The starting design was a 94-residue minibinder, modelled with its first strand paired against a strand of the target and its second helix lying across the neighbouring surface. The target was a surface antigen domain-containing protein from Pigmentiphaga, or possibly one domain of it.

Target sequence: MKKLVLALGLAGCCTSAFAQPQSAPTREEATQALQNAMQREIQTMNDRQGFDGPAATGVAKSLQVRSLDNCQATGGQGVVCDVTTSADVRGSRREGVNRYEFYQQAGRWEARLPAS

Starting design: MEQKLIQKSILIGKNGEKFYVKAYRNSDGSITITVKEEGSDKELRLIIESDGTFEEKVKVIFEILKKIYPDIEDDEDIKAMFMFVFHKFSKLIQ

Structure prediction before any mutation:
Amino acid sequence: MKKLVLALGLAGCCTSAFAQPQSAPTREEATQALQNAMQREIQTMNDRQGFDGPAATGVAKSLQVRSLDNCQATGGQGVVCDVTTSADVRGSRREGVNRYEFYQQAGRWEARLPAS
Amino acid sequence: MEQKLIQKSILIGKNGEKFYVKAYRNSDGSITITVKEEGSDKELRLIIESDGTFEEKVKVIFEILKKIYPDIEDDEDIKAMFMFVFHKFSKLIQ
């Protein structure tokens, strides 16, 4: 029995063209989102306080998300997670944990502090 | 006096120490920040006044950083560390 015509009709050649939205960012996506958010805050601080940009920029560029835990949907398109971050502070690796909200905007993950 | 917990973070010291940092909004609009090292019964408390200047509020955060990271004495290192934690506290300052 040769039903290859039906297989071609199902030949999900269209499935790869329509990626499904992710419910939470990967570590790499969260890293990029937080780096971008921190860069915007650095610019705000430099505009107001004249902070030295090289030291602060170095922190933002070295920031890494090491884990996302306990992620919970916000009821909209966002998710709030416990995020372990690390960054180099002038040659010393520092760590912290905080809750962050991640949401997609124009196909990119963004980060902000959660409302609560 | 009523206080509302509005933020909590864990900061990790150079030797792996955990510092629990909490921020509360007080009924008068000021912010109380508490810092407690895991395993210690001592708690540092600082207040950010609602009518303080931006610079005065930043100074409170610097005091916290100097307590958590006493090995950082260079002004540029404090500023860099401030930016690492500032994203966590930005709403408390403005």
């Amino acid at each position: 029995m040769k039903k290859l015509v039906l297989a071609l009709g199902l030949a999900g050649c269209c499935t790869s063209a329509f990626a499904q939205p992710q419910s939470a960012p990967t570590r790499e996506e969260a890293t990029q989102a937080l780096q971008n958010a921190m860069q915007r805050e650095i610019q705000t601080m430099n505009d107001r306080q004249g902070f030295d940009g090289p030291a602060a920029t170095g922190v933002a560029k070295s920031l890494q998300v090491r884990s996302l835990d306990n992620c919970q949907a916000t009821g909209g398109q966002g998710v709030v997670c416990d995020v372990t971050t690390s960054a180099d502070v002038r040659g010393s690796r520092r760590e912290g944990v905080n809750r962050y909200e991640f949401y997609q905007q124009a196909g990119r993950w963004e980060a902000r502090l959660p409302a609560s | 006096m009523e206080q509302k917990l509005i933020q909590k973070s864990i900061l990790i010291g150079k030797n792996g120490e955990k510092f629990y940092v909490k921020a509360y909004r007080n009924s008068d609009g000021s912010i109380t920040i508490t810092v407690k090292e895991e395993g210690s019964d001592k708690e540092l408390r600082l207040i950010i006044e609602s009518d303080g200047t931006f610079e005065e509020k930043v100074k409170v955060i610097f005091e916290i950083l100097k307590k958590i990271y006493p090995d950082i004495e260079d002004d540029e290192d404090i500023k860099a560390m401030f930016m690492f934690v500032f994203h966590k506290f930005s709403k408390l300052i403005q």

Binder I10 and I12 made backbone hydrogen bonds with target V97 and E95. Along the second helix, F82, M83, F84 and F86 covered a largely hydrophobic stretch that included target I42, M45, F51, V59 and A87, while binder D71, D74 and D77 formed salt bridges with target R90 or R94. All structures and binding outcomes described here were computed, not measured. Each design was made from the best one so far, called the reference, and compared with it.

## Design 1: position 76

Changing E to F at position 76 gave what was predicted to be a poorer binder. The glutamate had sat near the like charge of target D52, but any relief from repulsion brought no net benefit. The variant could not be placed reliably on the target, which left the cause unclear.

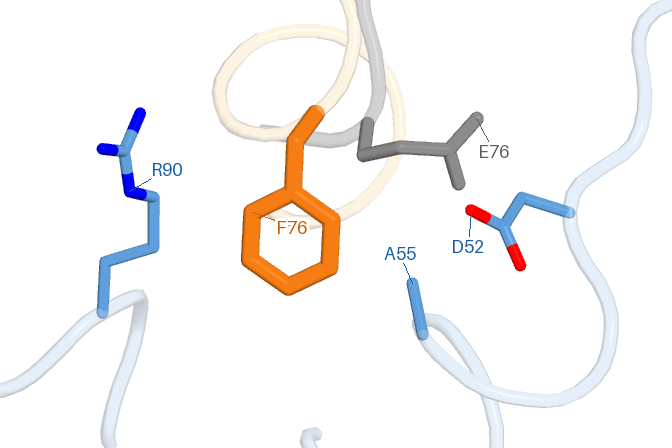
E to F at position 76, with the old side chain gray, the new one orange, and target D52, A55 and R90 blue. These views use one predicted model apiece and draw its polar contacts as dashes; the discussion ignores those that don't recur across predictions.

## Design 2: positions 6 and 54

Together, I to M at position 6 and F to N at position 54 left predicted binding about as it was. Either side chain at position 6 only grazed target S116. Binder F54 had rested against target M45, R48 and Q49, whereas asparagine found no lasting partner, suggesting that this aromatic contact was dispensable.

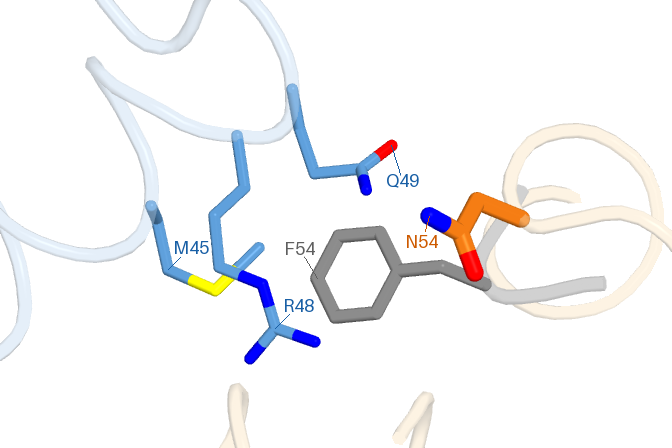
F to N at position 54, with target M45, R48 and Q49.

## Design 3: positions 11 and 82

With L to S at position 11 and F to Q at position 82, the modelled interaction was weakened. Binder L11 had only brushed the target, while F82 had lain against target M45 and F51. No dependable binding mode emerged. Loss of the ring's hydrophobic packing was a plausible cause, although the serine may also have mattered.

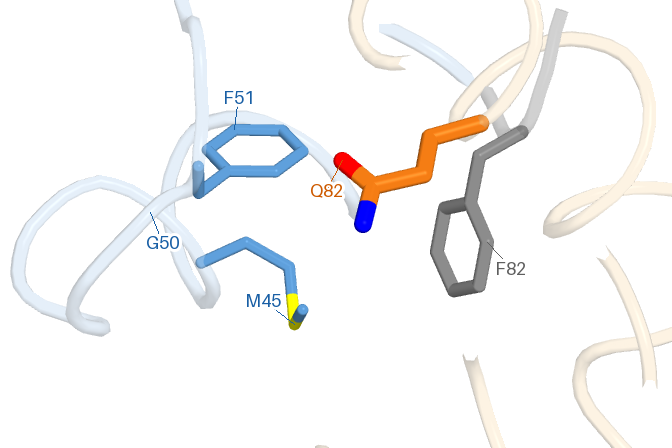
F to Q at position 82, with target M45, G50 and F51.

## Design 4: position 58

The binder with V to I at position 58 was predicted to be on par with the reference. Valine had skimmed target M45, and the larger isoleucine reached target F51. Elsewhere, binder H87 gained a hydrogen bond to target Y100 and left target A37. With no net advantage, the mutation was not kept.

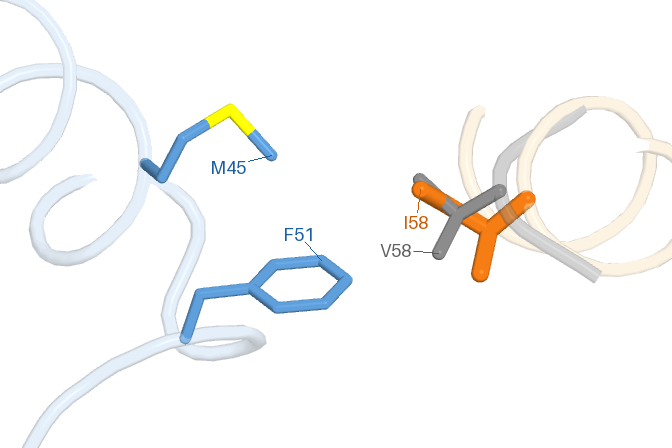
V to I at position 58, beside target M45 and F51.

## Design 5: positions 55 and 69

The effect of E to F at position 55 and Y to R at position 69 was to reduce predicted binding greatly. Binder E55 had hydrogen-bonded to target Q49, and binder Y69 had leaned on target R94. Phenylalanine could not supply that bond, and one arginine may have repelled the other, but the variant's placement was too uncertain to support either explanation.

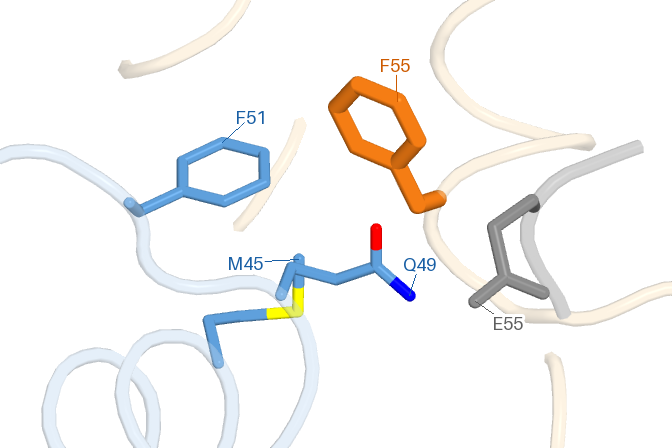
E to F at position 55, laid onto the earlier design's pose, with target M45, Q49 and F51.

## Design 6: positions 72 and 74

In the variant with I to V at position 72 and D to N at position 74, the computed interaction was preserved. Position 72 remained in marginal contact with target R94. The neutral asparagine gave up the salt bridge to target R90, perhaps at little cost because binder D77 also paired with that arginine.

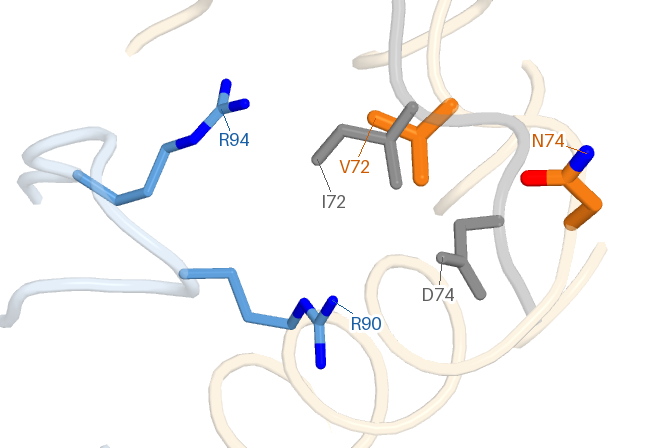
I to V at position 72 and D to N at position 74, with target R90 and R94.

## Design 7: positions 71 and 90

D to E at position 71 and S to K at position 90 yielded a binder expected to match the reference. Glutamate maintained the aspartate's salt bridge with target R94. Lysine added one with target E41, which serine had scarcely reached, yet the extra charge pair brought no evident gain. The starting design remained the reference.

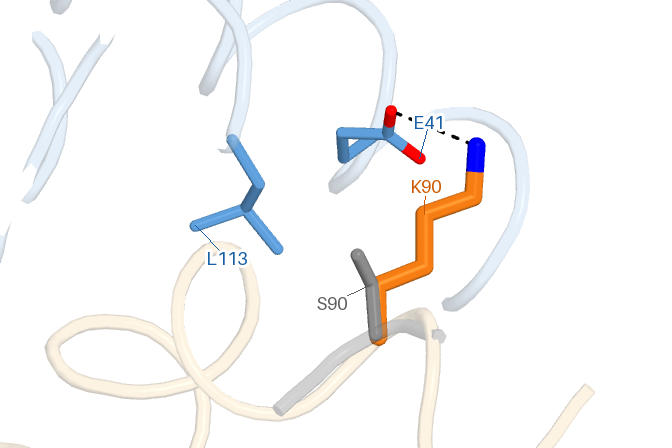
S to K at position 90, with target E41 and L113.

## Design 8: position 88

Mutating K to I at position 88 boosted predicted binding, and this design became the reference. Both side chains rested on target N98, and binder K91 gained a hydrogen bond to the backbone of target P114. A branched hydrocarbon may have suited the face of the target's sheet better than lysine, whose charge is costly to shield from water.

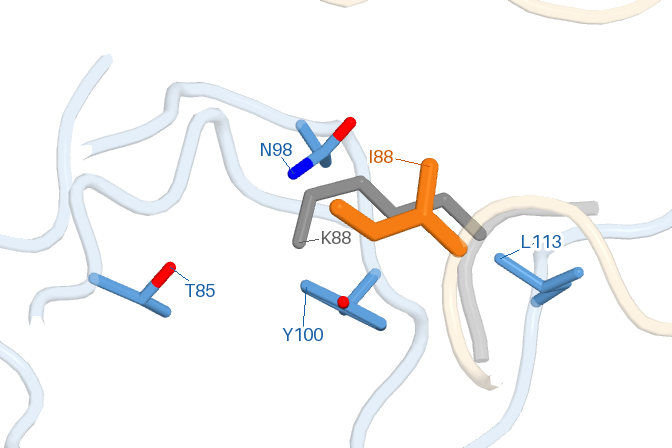
K to I at position 88, with target T85, N98, Y100 and L113.

## Design 9: position 90

With S to N at position 90, the modelled interaction held at about the same strength. Serine had made only glancing contact with target E41 and L113, and asparagine made none that persisted, so there was apparently little to lose. Serine was retained.

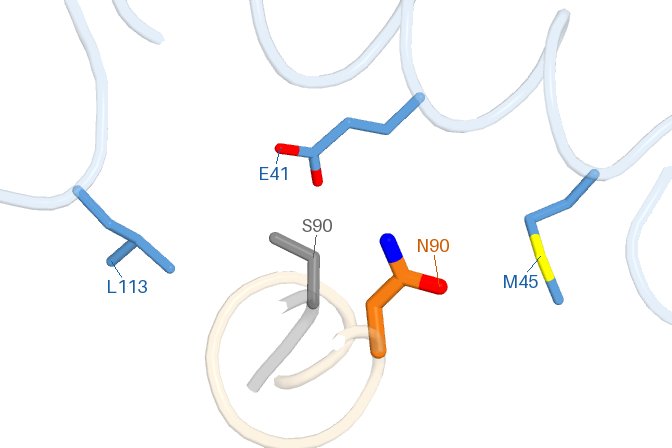
S to N at position 90, with target E41, M45 and L113.

## Design 10: positions 71 and 75

Changing D to E at both positions 71 and 75 produced a better predicted binder, and both mutations were carried forward. In the reference, binder D71 no longer held the target steadily, and the longer glutamate restored the salt bridge with target R94. Neither residue at position 75 made a stable contact. Extra reach could explain a gain here and none in design 7, where the bridge already existed, but the two mutations were not separated.

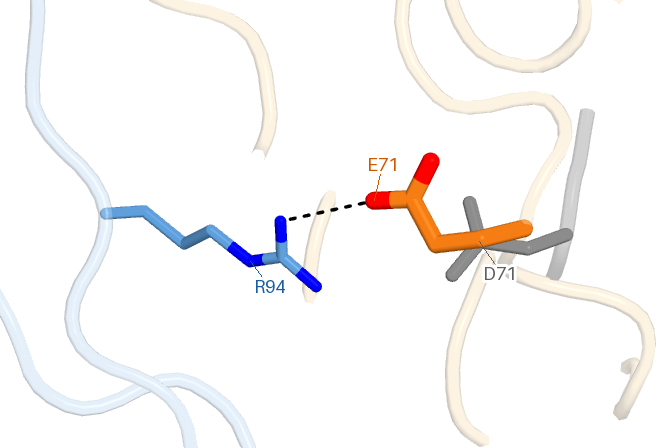
D to E at position 71, beside target R94.

## Design 11: positions 86 and 91

F to N at position 86, combined with K to F at position 91, reduced predicted binding. Binder F86 had pressed against target E41 and M45, whereas asparagine hardly reached the methionine. At position 91, packing against target L113 dwindled to a light touch, and binder F84 also lost target V89. Either mutation could have loosened the helix's fit.

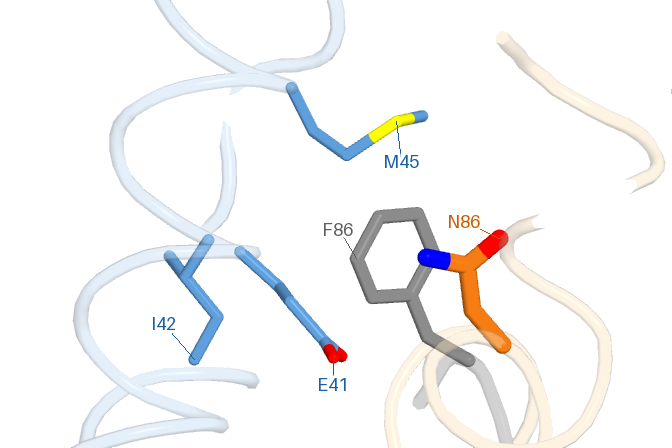
F to N at position 86, with target E41, I42 and M45.

## Design 12: positions 8 and 82

In the variant with K to L at position 8 and F to W at position 82, the computed interaction was weakened. Position 8 stayed peripheral. Tryptophan kept the contact with target F51, added target M45 and hydrogen-bonded to target E41. However, binder F84, F86 and I88 lost target V59, M45 and N98, respectively. The larger ring may have won its contacts at its neighbours' expense.

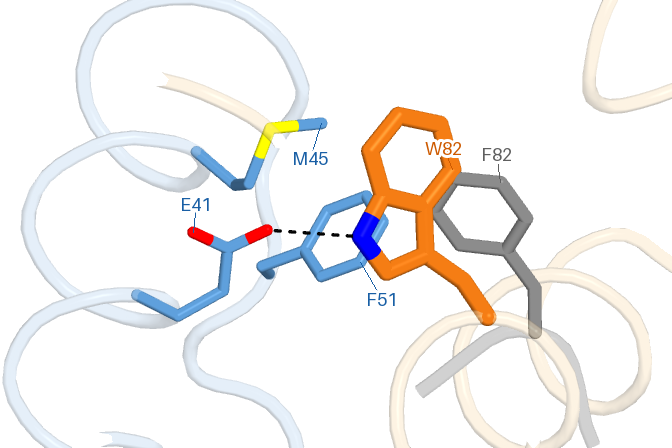
F to W at position 82, with target E41, M45 and F51.

## Design 13: position 86

F to H at position 86 was predicted to make a poorer binder than the reference. Histidine stayed against target E41 but exchanged target M45 for M38, while binder K4 and F62 lost their contacts with target S116 and F51. As with asparagine in design 11, a polar side chain seemed an inadequate substitute for a hydrophobic ring beside target M45.

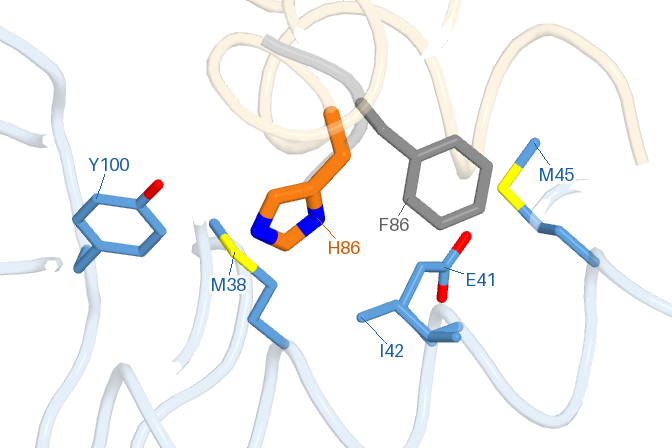
F to H at position 86, with target M38, E41, I42, M45 and Y100.

## Design 14: positions 72 and 80

The joint effect of I to Y at position 72 and A to Y at position 80 was to lower predicted binding. Binder Y72 hydrogen-bonded to target R94, which isoleucine had only grazed, and binder Y80 added target A55 to the existing contact with target R90. Losses elsewhere included the hydrogen bond from binder S9 to target N98, suggesting that the added bulk shifted the binder.

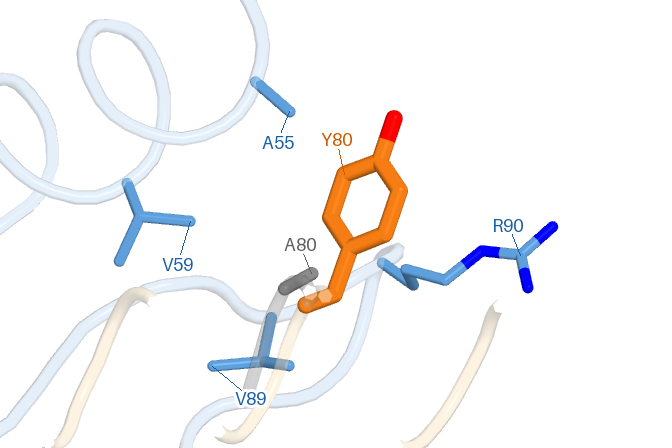
A to Y at position 80, with target A55, V59, V89 and R90.

## Design 15: positions 50 and 94

With S to K at position 50 and Q to L at position 94, the modelled interaction was strengthened, and this design became the reference. Position 50 had no steady partner before or after. Leucine settled against target T44, where glutamine had found no hold, and binder A80 and H87 gained target A55 and M38, although some packing elsewhere was lost. Extending the hydrophobic surface may have helped, but leucine was not tested alone.

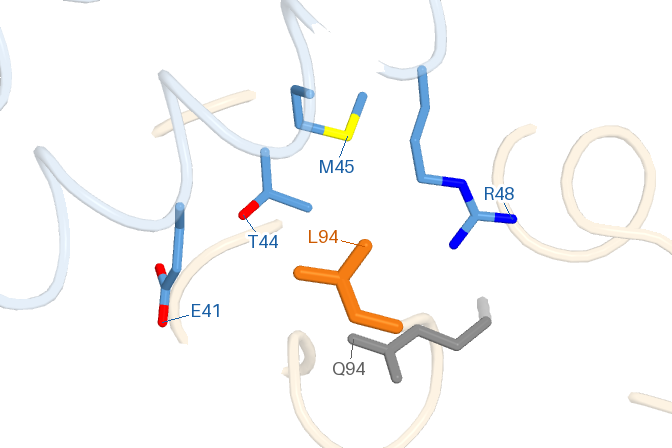
Q to L at position 94, with target E41, T44, M45 and R48.

## Design 16: positions 66 and 89

K to E at position 66 and F to L at position 89 gave a far poorer predicted binder. Position 66 made no lasting target contact in either form, and binder F89 had merely brushed target L113, a contact that leucine lacked. These direct contacts did not explain so large a drop. Binder H87 and S90 lost their packing against target Y100 and E41, hinting at a change in how the helix sat.

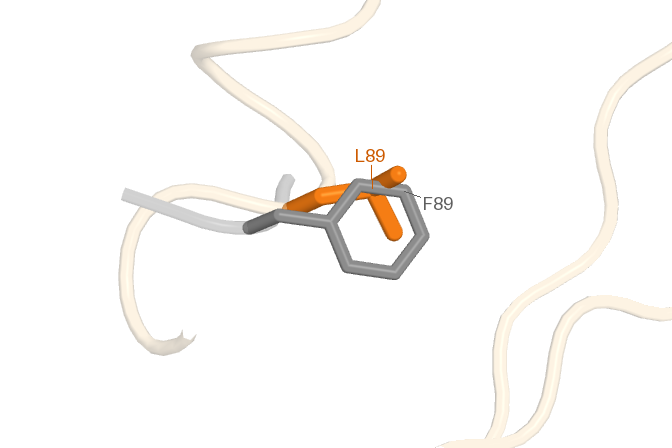
F to L at position 89, with no target residue near enough to be drawn.

## Design 17: positions 78 and 81

I to K at position 78 and M to A at position 81 left predicted binding essentially unchanged, and neither was kept. Position 78 had no stable target contact either way. Binder M81 had lain against target V89 and R94, whereas alanine only skimmed the valine, and several contacts with target R90 also disappeared. This part of the interface appeared to tolerate looser packing.

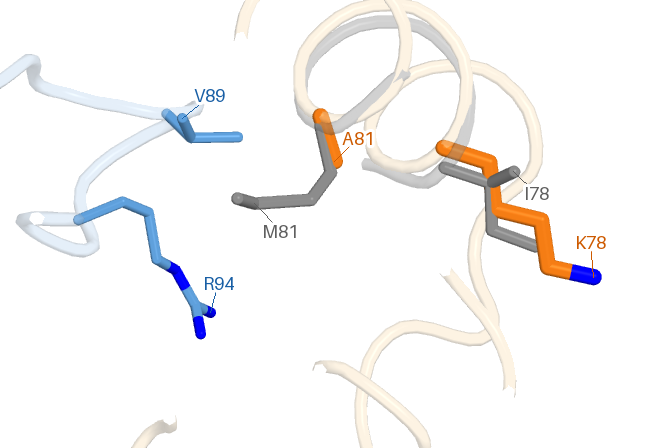
M to A at position 81 and I to K at position 78, with target V89 and R94.

## Design 18: positions 89 and 90

In the variant with F to L at position 89 and S to I at position 90, the computed interaction was greatly weakened. Leucine again lost the faint contact with target L113. Isoleucine lay against target E41 and M45 but lacked the hydrogen bond to that glutamate which serine made in this reference. Both designs containing L89 fell sharply, so F89 may have supported the binder's own fold, although its mutation was never isolated.

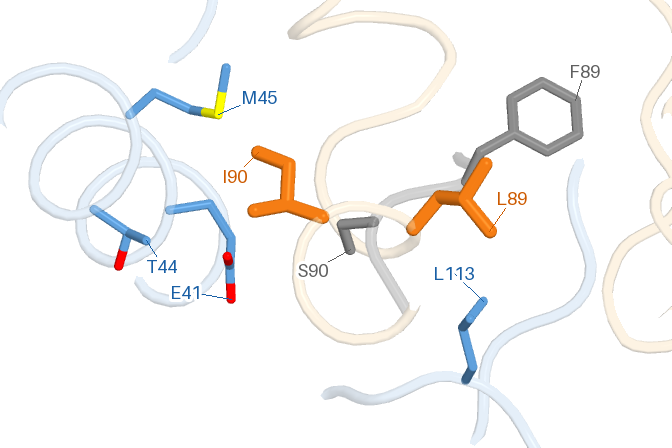
S to I at position 90 and F to L at position 89, with target E41, T44, M45 and L113.

## The final design and its interface

Design 15 was the best overall, with a confidently modelled interface and far better predicted binding than the start. It carried K to I at position 88, D to E at positions 71 and 75, S to K at position 50, and Q to L at position 94.

Final design: MEQKLIQKSILIGKNGEKFYVKAYRNSDGSITITVKEEGSDKELRLIIEKDGTFEEKVKVIFEILKKIYPEIEDEEDIKAMFMFVFHIFSKLIL

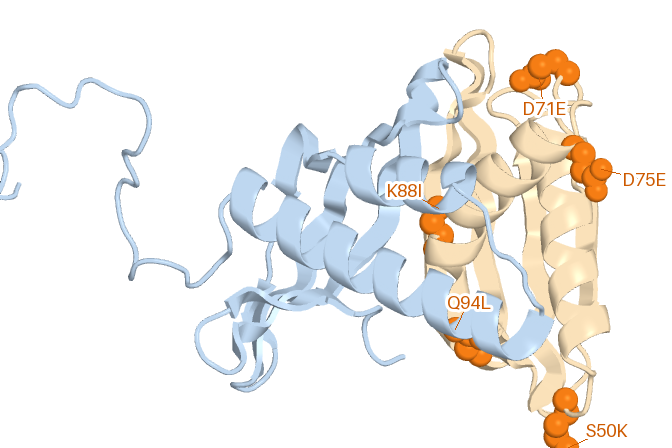
The final complex, with the target pale blue, the binder pale orange, and side chains that differ from the start as orange spheres.

The predictions favored a binder with a hydrophobic second helix flanked by a paired strand and acidic side chains. Phenylalanine was preferred at binder positions 82 and 86, around target M45 and F51, and isoleucine over lysine at position 88, against target N98. Binder I10 and I12 supplied the strand pairing, M83 and F84 broad packing, and H87 hydrogen bonds to target E41 and Y100, though none of these was varied. As parts of paired mutations, the predictions also favored glutamate at position 71, reaching target R94, and leucine at position 94, against target T44.

They disfavored polar replacements at position 86, phenylalanine at position 76, and designs with glutamine or tryptophan at position 82 or tyrosines at positions 72 and 80. The steepest predicted losses came in designs that replaced binder F89, or E55 and Y69 together. Added contacts alone were a poor guide, since several designs gained them locally while losing their fit elsewhere.